Engineer: The target is a peptidase S24 and S26 domain protein from Thermodesulfobium: MQRTGFPSPARNYEKLDLDFNKLLIDSPSSTFFFKTKRDYKELGLKNGDIIIVDRSKNPKKSVLSVVLLDGRLTIKDTSDIKPETEIFGKITYVIRKL

The starting antibody Fv, numbered sequentially along its heavy (H:) and light (L:) chains, is: VH: QVQLQQSGAEVKKPGESLKISCEASGYISTDDWIGWVRQMPGKGLEWMGIIYPGDSLTRYSPPFQGQVTITADRSITTAYLEWSSLKASDTAMYYCARRDIFSRYGKWDPWGQGTLVTVSS VL: DIQMTQSPDSLAVSLGERATINCESSQTLSVNAFGINPLAWYQQKPGQPPKLLISWNVELASGVPDRFSGSGSGTSFTLTISSLQAEDVAVYYCQQILSRVRTFGQGTRLEIK

The predicted pose of the binder on its target:
């Protein structure tokens, strides 16, 4: 029997009909992807991790966020914020290639 | 709903000390920051410094380092701006503002109504 | 310190017309390849404290009408009021929030023509 056109999304994930864009992105215009350039050992992040930031979500105390500190973007738990820090957005996912 | 109420206008002479206040009239978290902004007559806005009332940590913009002291009252959500010896060049409107450190906006809101300080002989 | 220079110093615009205010920084405010610009715009009406209009260059603060918008990147930024209203008469300030000093521009006075 035929089949023409695009394979179903299920071919990407055996047994699951997943679409990672739908799974990971609630608000596309407010979502940013960053790759870490060092380990953040106290936060459980390793160099090369992909972090997904959603600026449509308000961070809360004790969440991981991308912040602006000393002219640079970095990652902090919001419970460890200095007075000069500006919060860019809340980290919603970490993706790690093994 | 937080509102910031500043102390009233002051008329002082050079060399006198002064302490003006900024009091929250609602619940604010000890995790909020209070900042001070100077506006000299006919001039723009100048960021002076900030205090984190929870542990009294302060940061000053360089022109104001050592020129004023920012403090806060641990038992109530009141911040202070203090001069040990006023100069005529300290004549200005002074605003305080609150920042919610957990907002992604870094939003300074609300602002106090301002305190006019006039220093003249 | 990062210096912020606004132009023009004053501007007169007819009701319902577009108003454009420019802000230039002495160094780039972009913090990465995505063009993230830590810049804010404030409105100050006579006898009132400043009011936040826009944060992070493009993000309208709560309660700000959508006729206000921010644009630009790097060292050049623009505040646009798409259709001027009488209540928009004010002085407008840009502010960089990249560095600890958080410098304001000198202000632009907006009036009805």
């Amino acid at each position: 029997m035929q089949r023409t056109g695009f394979p179903s999304p299920a071919r990407n994930y055996e047994k699951l009909d997943l679409d990672f864009n739908k799974l990971l992105i609630d608000s596309p215009s407010s979502t940013f992807f960053f790759k870490t350039k060092r380990d953040y050992k106290e936060l459980g992040l390793k160099n090369g991790d992909i972090i997904i930031v959603d600026r449509s979500k308000n961070p809360k105390k004790s969440v991981l966020s991308v912040v602006l500190l000393d002219g640079r973007l970095t990652i902090k738990d919001t419970s460890d914020i200095k007075p000069e820090t500006e919060i860019f957005g809340k980290i919603t996912y970490v993706i790690r290639k093994l | 709903q937080v509102q910031l109420q500043q102390s009233g206008a002051e008329v002082k002479k050079p060399g006198e000390s002064l302490k003006i206040s900024c009091e929250a009239s609602g619940y604010i978290s000890t995790d909020d920051w209070i900042g001070w902004v100077r506006q000299m007559p006919g001039k723009g806005l100048e960021w002076m410094g900030i205090i984190y009332p929870g542990d009294s940590l302060t940061r000053y913009s360089p022109p104001f380092q050592g020129q004023v002291t920012i403090t806060a009252d641990r038992s109530i959500t009141t911040a202070y701006l203090e001069w040990s010896s006023l100069k005529a060049s300290d004549t200005a409107m002074y605003y305080c503002a609150r920042r919610d450190i957990f907002s992604r906006y870094g939003k300074w809101d609300p602002w106090g109504q301002g305190t006019l300080v006039t220093v003249s002989s | 310190d990062i210096q912020m220079t606004q132009s023009p110093d004053s501007l007169a615009v007819s009701l319902g017309e577009r108003a454009t205010i420019n802000c230039e920084s002495s160094q780039t405010l972009s913090v990465n390849a995505f063009g993230i610009n830590p810049l804010a715009w404030y409105q100050q009406k006579p006898g009132q404290p400043p009011k936040l209009l826009i944060s992070w260059n493009v993000e309208l603060a709560s309660g700000v009408p959508d006729r206000f918008s921010g644009s630009g990147s790097g060292t050049s930024f623009t505040l646009t009021i798409s259709s001027l209203q009488a209540e928009d008469v004010a002085v407008y300030y840009c502010q960089q929030i990249l560095s600890r000093v958080r410098t304001f521009g000198q202000g632009t006075r907006l009036e009805i023509k």

Analyst: All structures and binding effects here are computed, not measured.

Engineer: Is H:S103->F with L:P38->K and L:R102->K an upgrade?

Analyst: No, a large predicted downgrade, with no reliable binding pose. In the parent, H:S103 grazes target I87, L:P38 rests on target L68, and L:R102 bonds to the target's E84 backbone and forms a salt bridge with E86. Burying lysine against leucine could be costly, but no mutation is isolated.

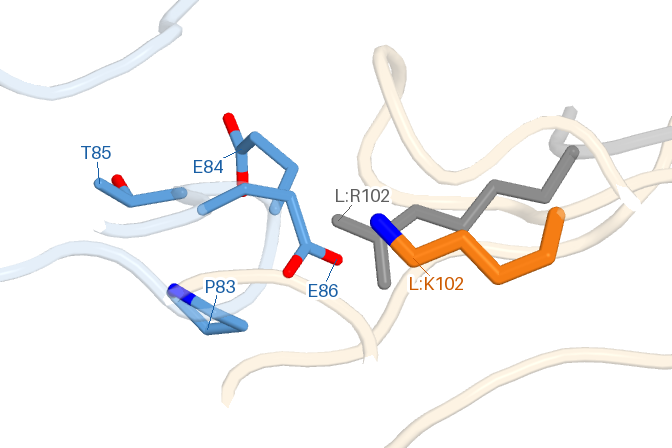
L:R102->K laid onto the parent's pose near E84 and E86, with the old side chain gray, the new one orange and target residues blue. Each close-up shows one of several predicted models, with close polar atoms joined by dashes; a bond that most other predictions lack is treated as absent in the text.

Engineer: Does H:R99->P outperform the parent?

Analyst: No, it is predicted to underperform badly, and its pose is uncertain. H:R99, in CDR-H3, hydrogen-bonds to the target's T85 backbone and pairs with E86. Proline's side chain can do neither, and may also distort the loop.

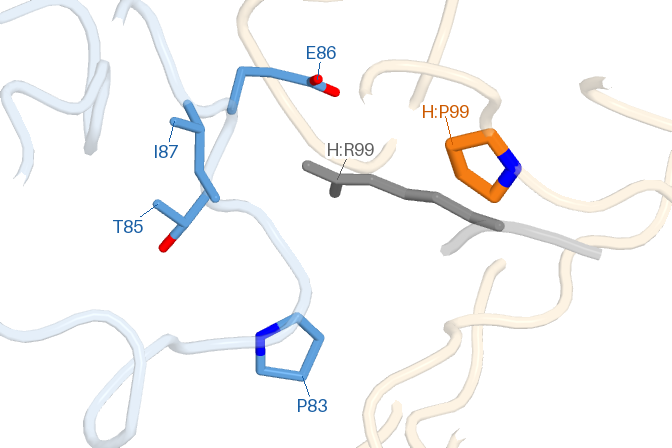
H:R99->P laid onto the parent's pose near target T85 and E86.

Engineer: Assess whether H:R99->K with L:V31->I and L:I97->F gains or loses affinity.

Analyst: It likely gains predicted affinity, and becomes the parent. H:K99 gives up the T85 bond but keeps the E86 salt bridge. L:I31, in CDR-L1, now reaches L68 as well as L73, which plausibly suits these hydrophobic target residues. L:F97 lies against E86 as isoleucine did. H:R104 also gains contacts with target S56, K57 and N58, so the credit cannot be assigned.

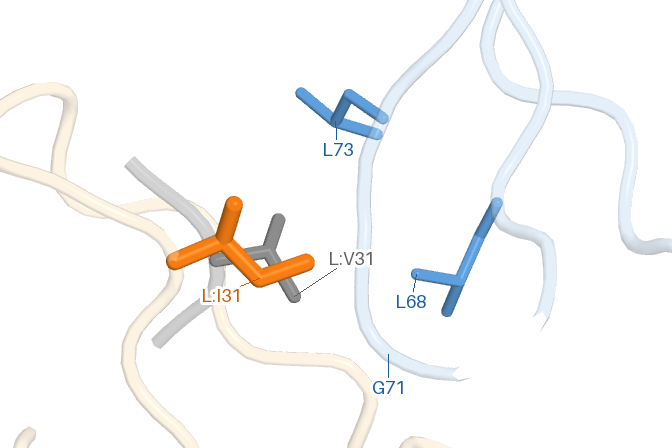
L:V31->I beside target L68 and L73.

Engineer: Would H:W33->Y with L:W56->I and L:F97->K strengthen or weaken binding?

Analyst: It is predicted to weaken it sharply, leaving no dependable pose. H:W33 covered target I81, K82 and P83, L:W56 covered L68 and F88, and L:F97 met E86. Shrinking or replacing three aromatics together probably removes too much packing surface.

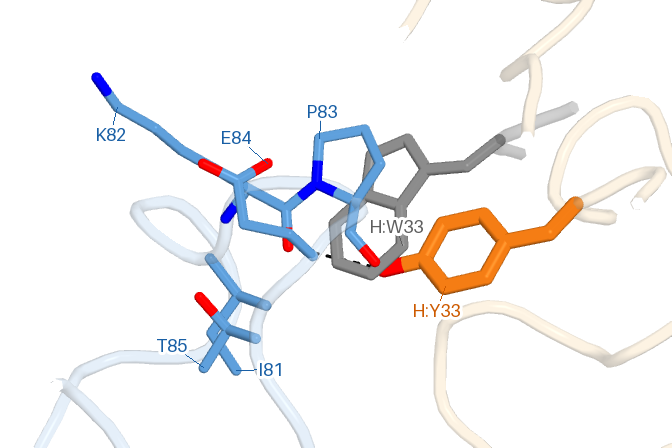
H:W33->Y near target I81, K82 and P83.

Engineer: Does H:S103->D reduce binding?

Analyst: No, it increases predicted binding and is carried forward. Both side chains only brush target N58 and I87, so contacts don't explain it. The negative charge might suit the target's nearby R55, K57 and K61.

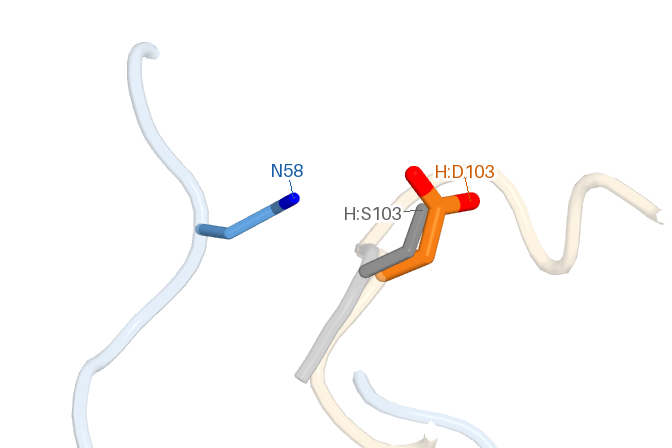
H:S103->D beside target N58.

Engineer: Is H:L57->D with H:F102->Y and H:R104->T an improvement?

Analyst: No, a predicted downgrade. H:D57, in CDR-H2, loosens the contact with target P83. H:Y102 keeps T78 but trades K61 for P59, K60 and I87. H:T104 retains hydrogen bonds to R55 and N58 and meets I87 and F88, but leaves S56 and K57. Any of the three could be responsible.

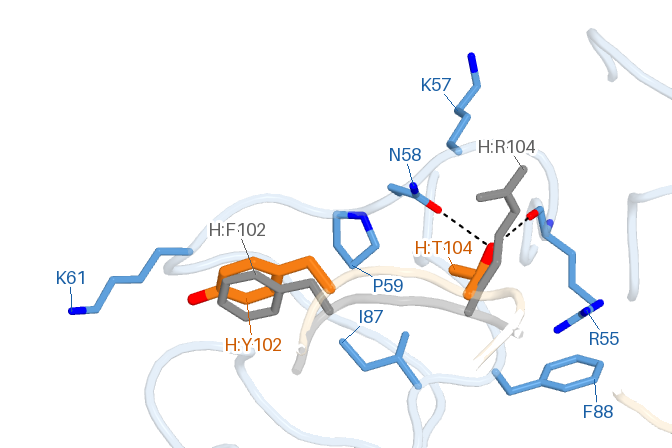
H:R104->T and H:F102->Y among target R55, N58, P59 and I87.

Engineer: Does H:L57->D with H:R104->T and L:R100->S beat the parent?

Analyst: No, it is predicted to underperform. H:D57 stays against target P83, and L:S100, in CDR-L3, still touches E84, though without a charge to complement it. H:T104 again loses S56 and K57, which makes it a suspect.

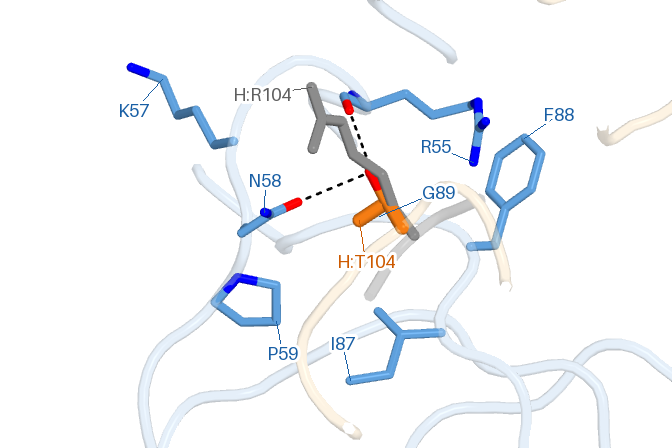
H:R104->T near target R55, K57 and N58.

Engineer: Is H:R104->T alone likely to gain or lose affinity?

Analyst: Likely to lose it, by the predictions. Arginine runs along the target's R55–N58 loop, bonding to the backbone of R55 and S56. The shorter threonine drops the S56 bond and K57 contact, and touching I87 and F88 apparently doesn't compensate. Arginine's reach seems to matter even beside positive target residues.

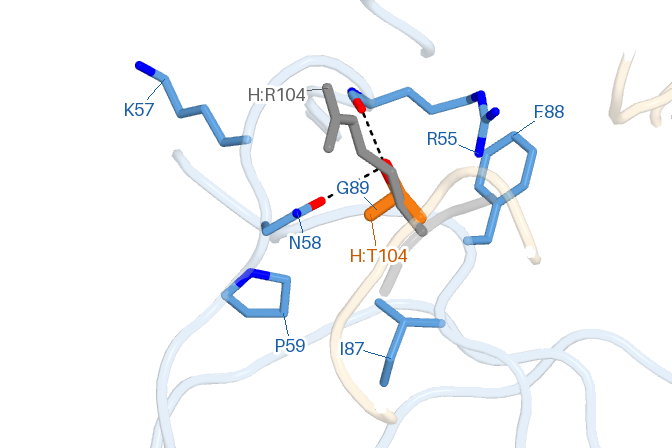
H:R104->T near target K57, I87 and F88.

Engineer: Does H:F102->T with H:D103->V and H:R104->A strengthen or weaken binding?

Analyst: It is predicted to weaken it greatly. H:T102 loses the ring's contacts with target K61 and T78, H:V103 removes the charge, and H:A104 loses the hydrogen bonds to R55, S56 and N58. All three merely skim the target, suggesting that this stretch of CDR-H3 has lost its grip.

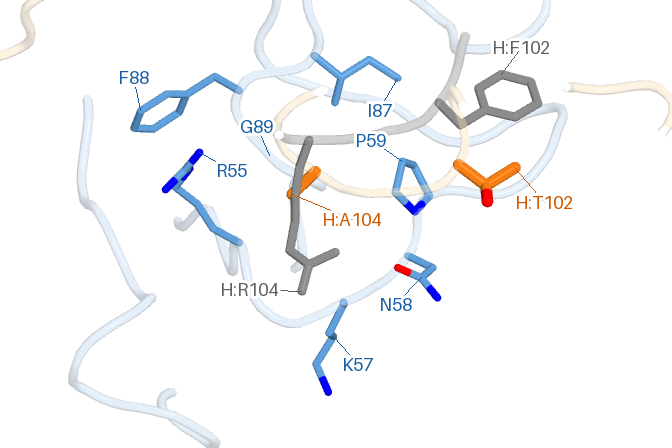
H:R104->A and H:F102->T near target R55, N58 and P59.

Engineer: Does H:W33->R with H:Y52->L and L:F97->R reduce binding?

Analyst: No, predicted binding holds, and the parent stays. H:W33, in CDR-H1, only grazes the target in this parent, whereas H:R33 bonds to the K82 and P83 backbone and leans on P83. However, H:L52 withdraws from P83, and L:R97 from L68 and E86. Gains and losses may cancel.

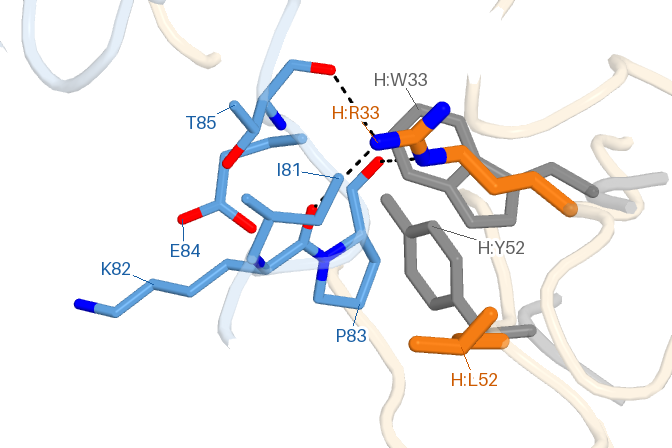
H:W33->R and H:Y52->L around target K82 and P83.

Engineer: Is H:W33->L with H:L57->D and L:E59->N an upgrade?

Analyst: Yes, a predicted upgrade, and the new parent. H:L33 settles against target P83, H:D57 keeps its contact there, and H:I50 joins them, while H:I101 meets I81. In CDR-L2, L:N59 replaces a salt bridge to R55 with a hydrogen bond. Leucine may fit the proline ring better than tryptophan, but its share is unknown.

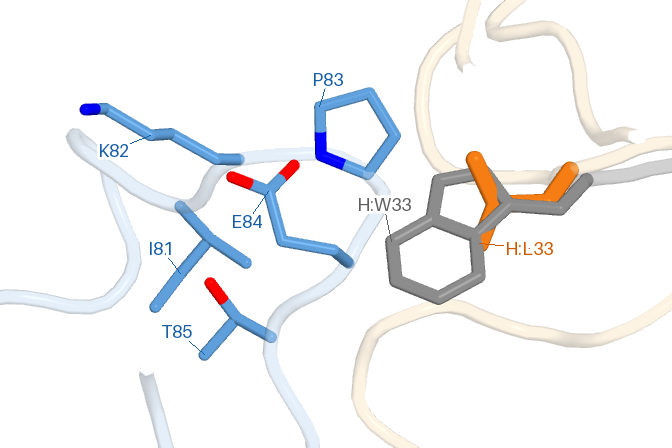
H:W33->L beside target P83.

Engineer: Does H:F102->Y with H:R104->T and L:L98->F outperform that parent?

Analyst: No, it underperforms in the predictions. H:Y102 adds target P59 and L:F98 adds a backbone hydrogen bond to G71, but H:T104 gives up S56 and K57. The H:D31 salt bridge to K61 and the L:R102 bond to E84 also disappear. The loss fits threonine's earlier effect alone.

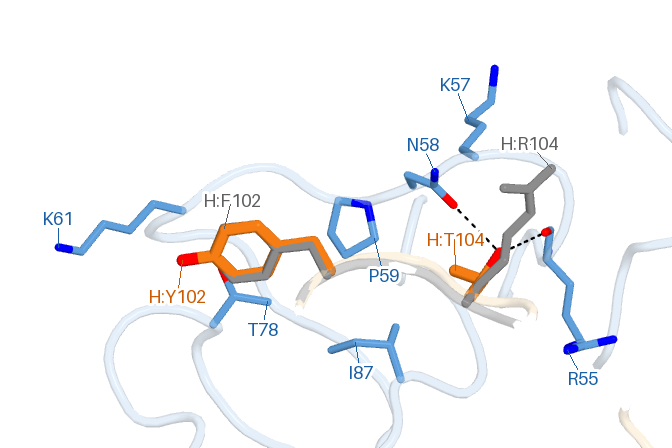
H:R104->T and H:F102->Y near target R55, N58, K61 and T78.

Engineer: Assess H:F102->Y by itself: does it gain or lose affinity?

Analyst: Likely neither; predicted affinity holds, so the parent is unchanged. Tyrosine keeps the contacts with target K61 and T78, reaches I81 and bonds to the T78 backbone, while H:D31 loses its salt bridge to K61. The ring seems to matter more than the hydroxyl.

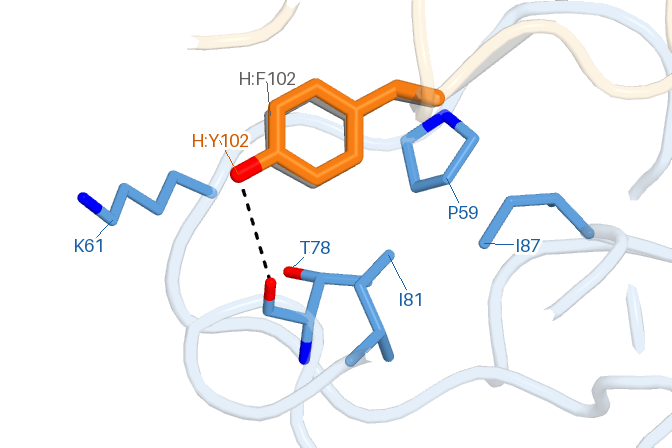
H:F102->Y beside target K61, T78 and I81.

Engineer: Would H:K99->H with H:I101->Y and L:F97->N strengthen or weaken binding?

Analyst: It is predicted to weaken it severely, and the antibody cannot be placed with confidence. Histidine is mostly neutral and probably cannot sustain the H:K99 salt bridge to target E86. Tyrosine may crowd I81, where H:I101 sat, and asparagine lacks the ring that covered L68 and E86. The effects can't be separated.

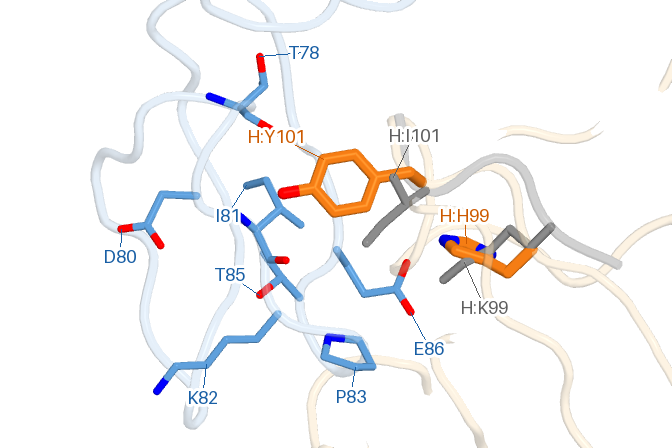
H:I101->Y and H:K99->H laid onto the parent's pose near target I81 and E86.

Engineer: Does H:G106->A with L:P38->A and L:R102->K reduce binding?

Analyst: No, predicted binding holds, and the parent is retained. H:A106 grazes target E86 as glycine did, and L:A38 eases off L68. L:K102 loses the E84 backbone bond but keeps the E86 salt bridge. Since that lysine is tolerated here, H:S103->F or L:P38->K more likely caused the first variant's collapse.

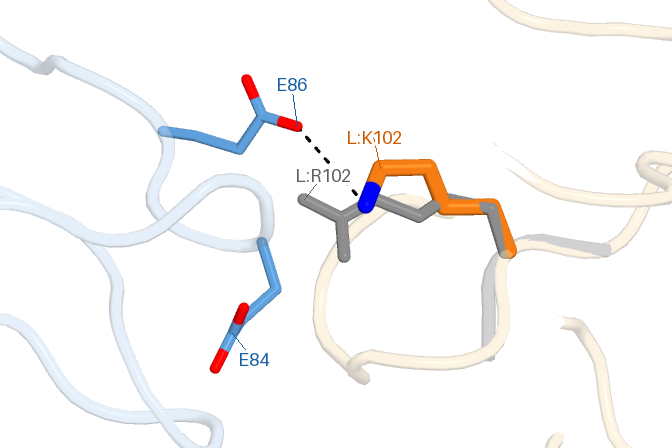
L:R102->K beside target E84 and E86.

Engineer: Is H:F102->D with H:D103->I and H:Y105->Q an upgrade?

Analyst: No, a large predicted downgrade. H:D102 loses the ring's packing on target K61 and T78, and H:I103, now uncharged, only brushes N58. H:Q105 moves from grazing R55 to lying against E86 and I87, but H:R104 loses bonds to R55 and S56, and H:I101 leaves I81. The mutations may unsettle the whole loop.

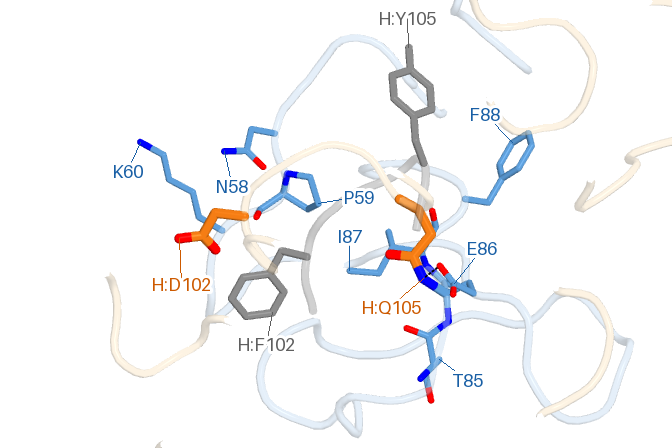
H:F102->D and H:Y105->Q near target N58, K60, E86 and I87.

Engineer: Which design is best overall?

Analyst: The one carrying H:W33->L, H:L57->D, H:R99->K, H:S103->D, L:V31->I, L:E59->N and L:I97->F. It is predicted to bind far better than the start, with a confidently modelled interface: VH: QVQLQQSGAEVKKPGESLKISCEASGYISTDDLIGWVRQMPGKGLEWMGIIYPGDSDTRYSPPFQGQVTITADRSITTAYLEWSSLKASDTAMYYCARKDIFDRYGKWDPWGQGTLVTVSS VL: DIQMTQSPDSLAVSLGERATINCESSQTLSINAFGINPLAWYQQKPGQPPKLLISWNVNLASGVPDRFSGSGSGTSFTLTISSLQAEDVAVYYCQQFLSRVRTFGQGTRLEIK

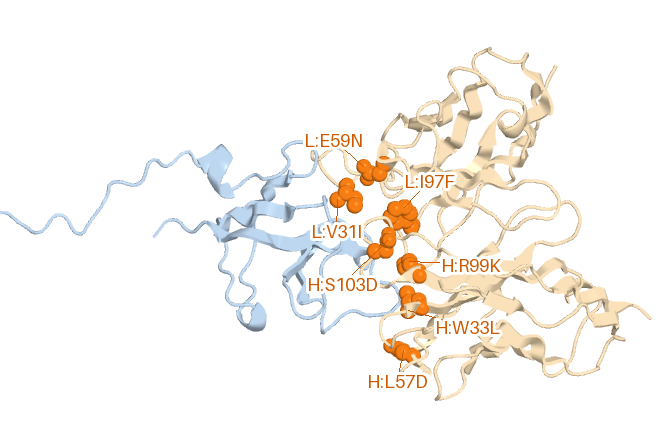
The final complex, with the target pale blue, the binder pale orange and side chains changed from the start as orange spheres.

Engineer: What does this target want from a binder?

Analyst: The predictions favor positive side chains at H:99 and L:102 for target E86, where lysine can serve, with H:R59 and L:R100 pairing with E84. In CDR-H3 they favor an aromatic at H:102 against K61 and T78, aspartate at H:103, and a long arginine at H:104 along R55–N58.

They also favor nonpolar packing: H:L33, H:I50 and H:Y52 around target P83, and L:I31, L:I36, L:W56 and L:F97 across the patch formed by F34, L68, L73 and F88. Most of that support comes from contacts and combined mutations.

The clearest things to avoid are proline at H:99 and threonine at H:104, each predicted to hurt on its own. Variants that remove the H:102 ring together with the H:103 charge also fare very poorly, and an added hydrogen bond does not by itself promise better predicted binding.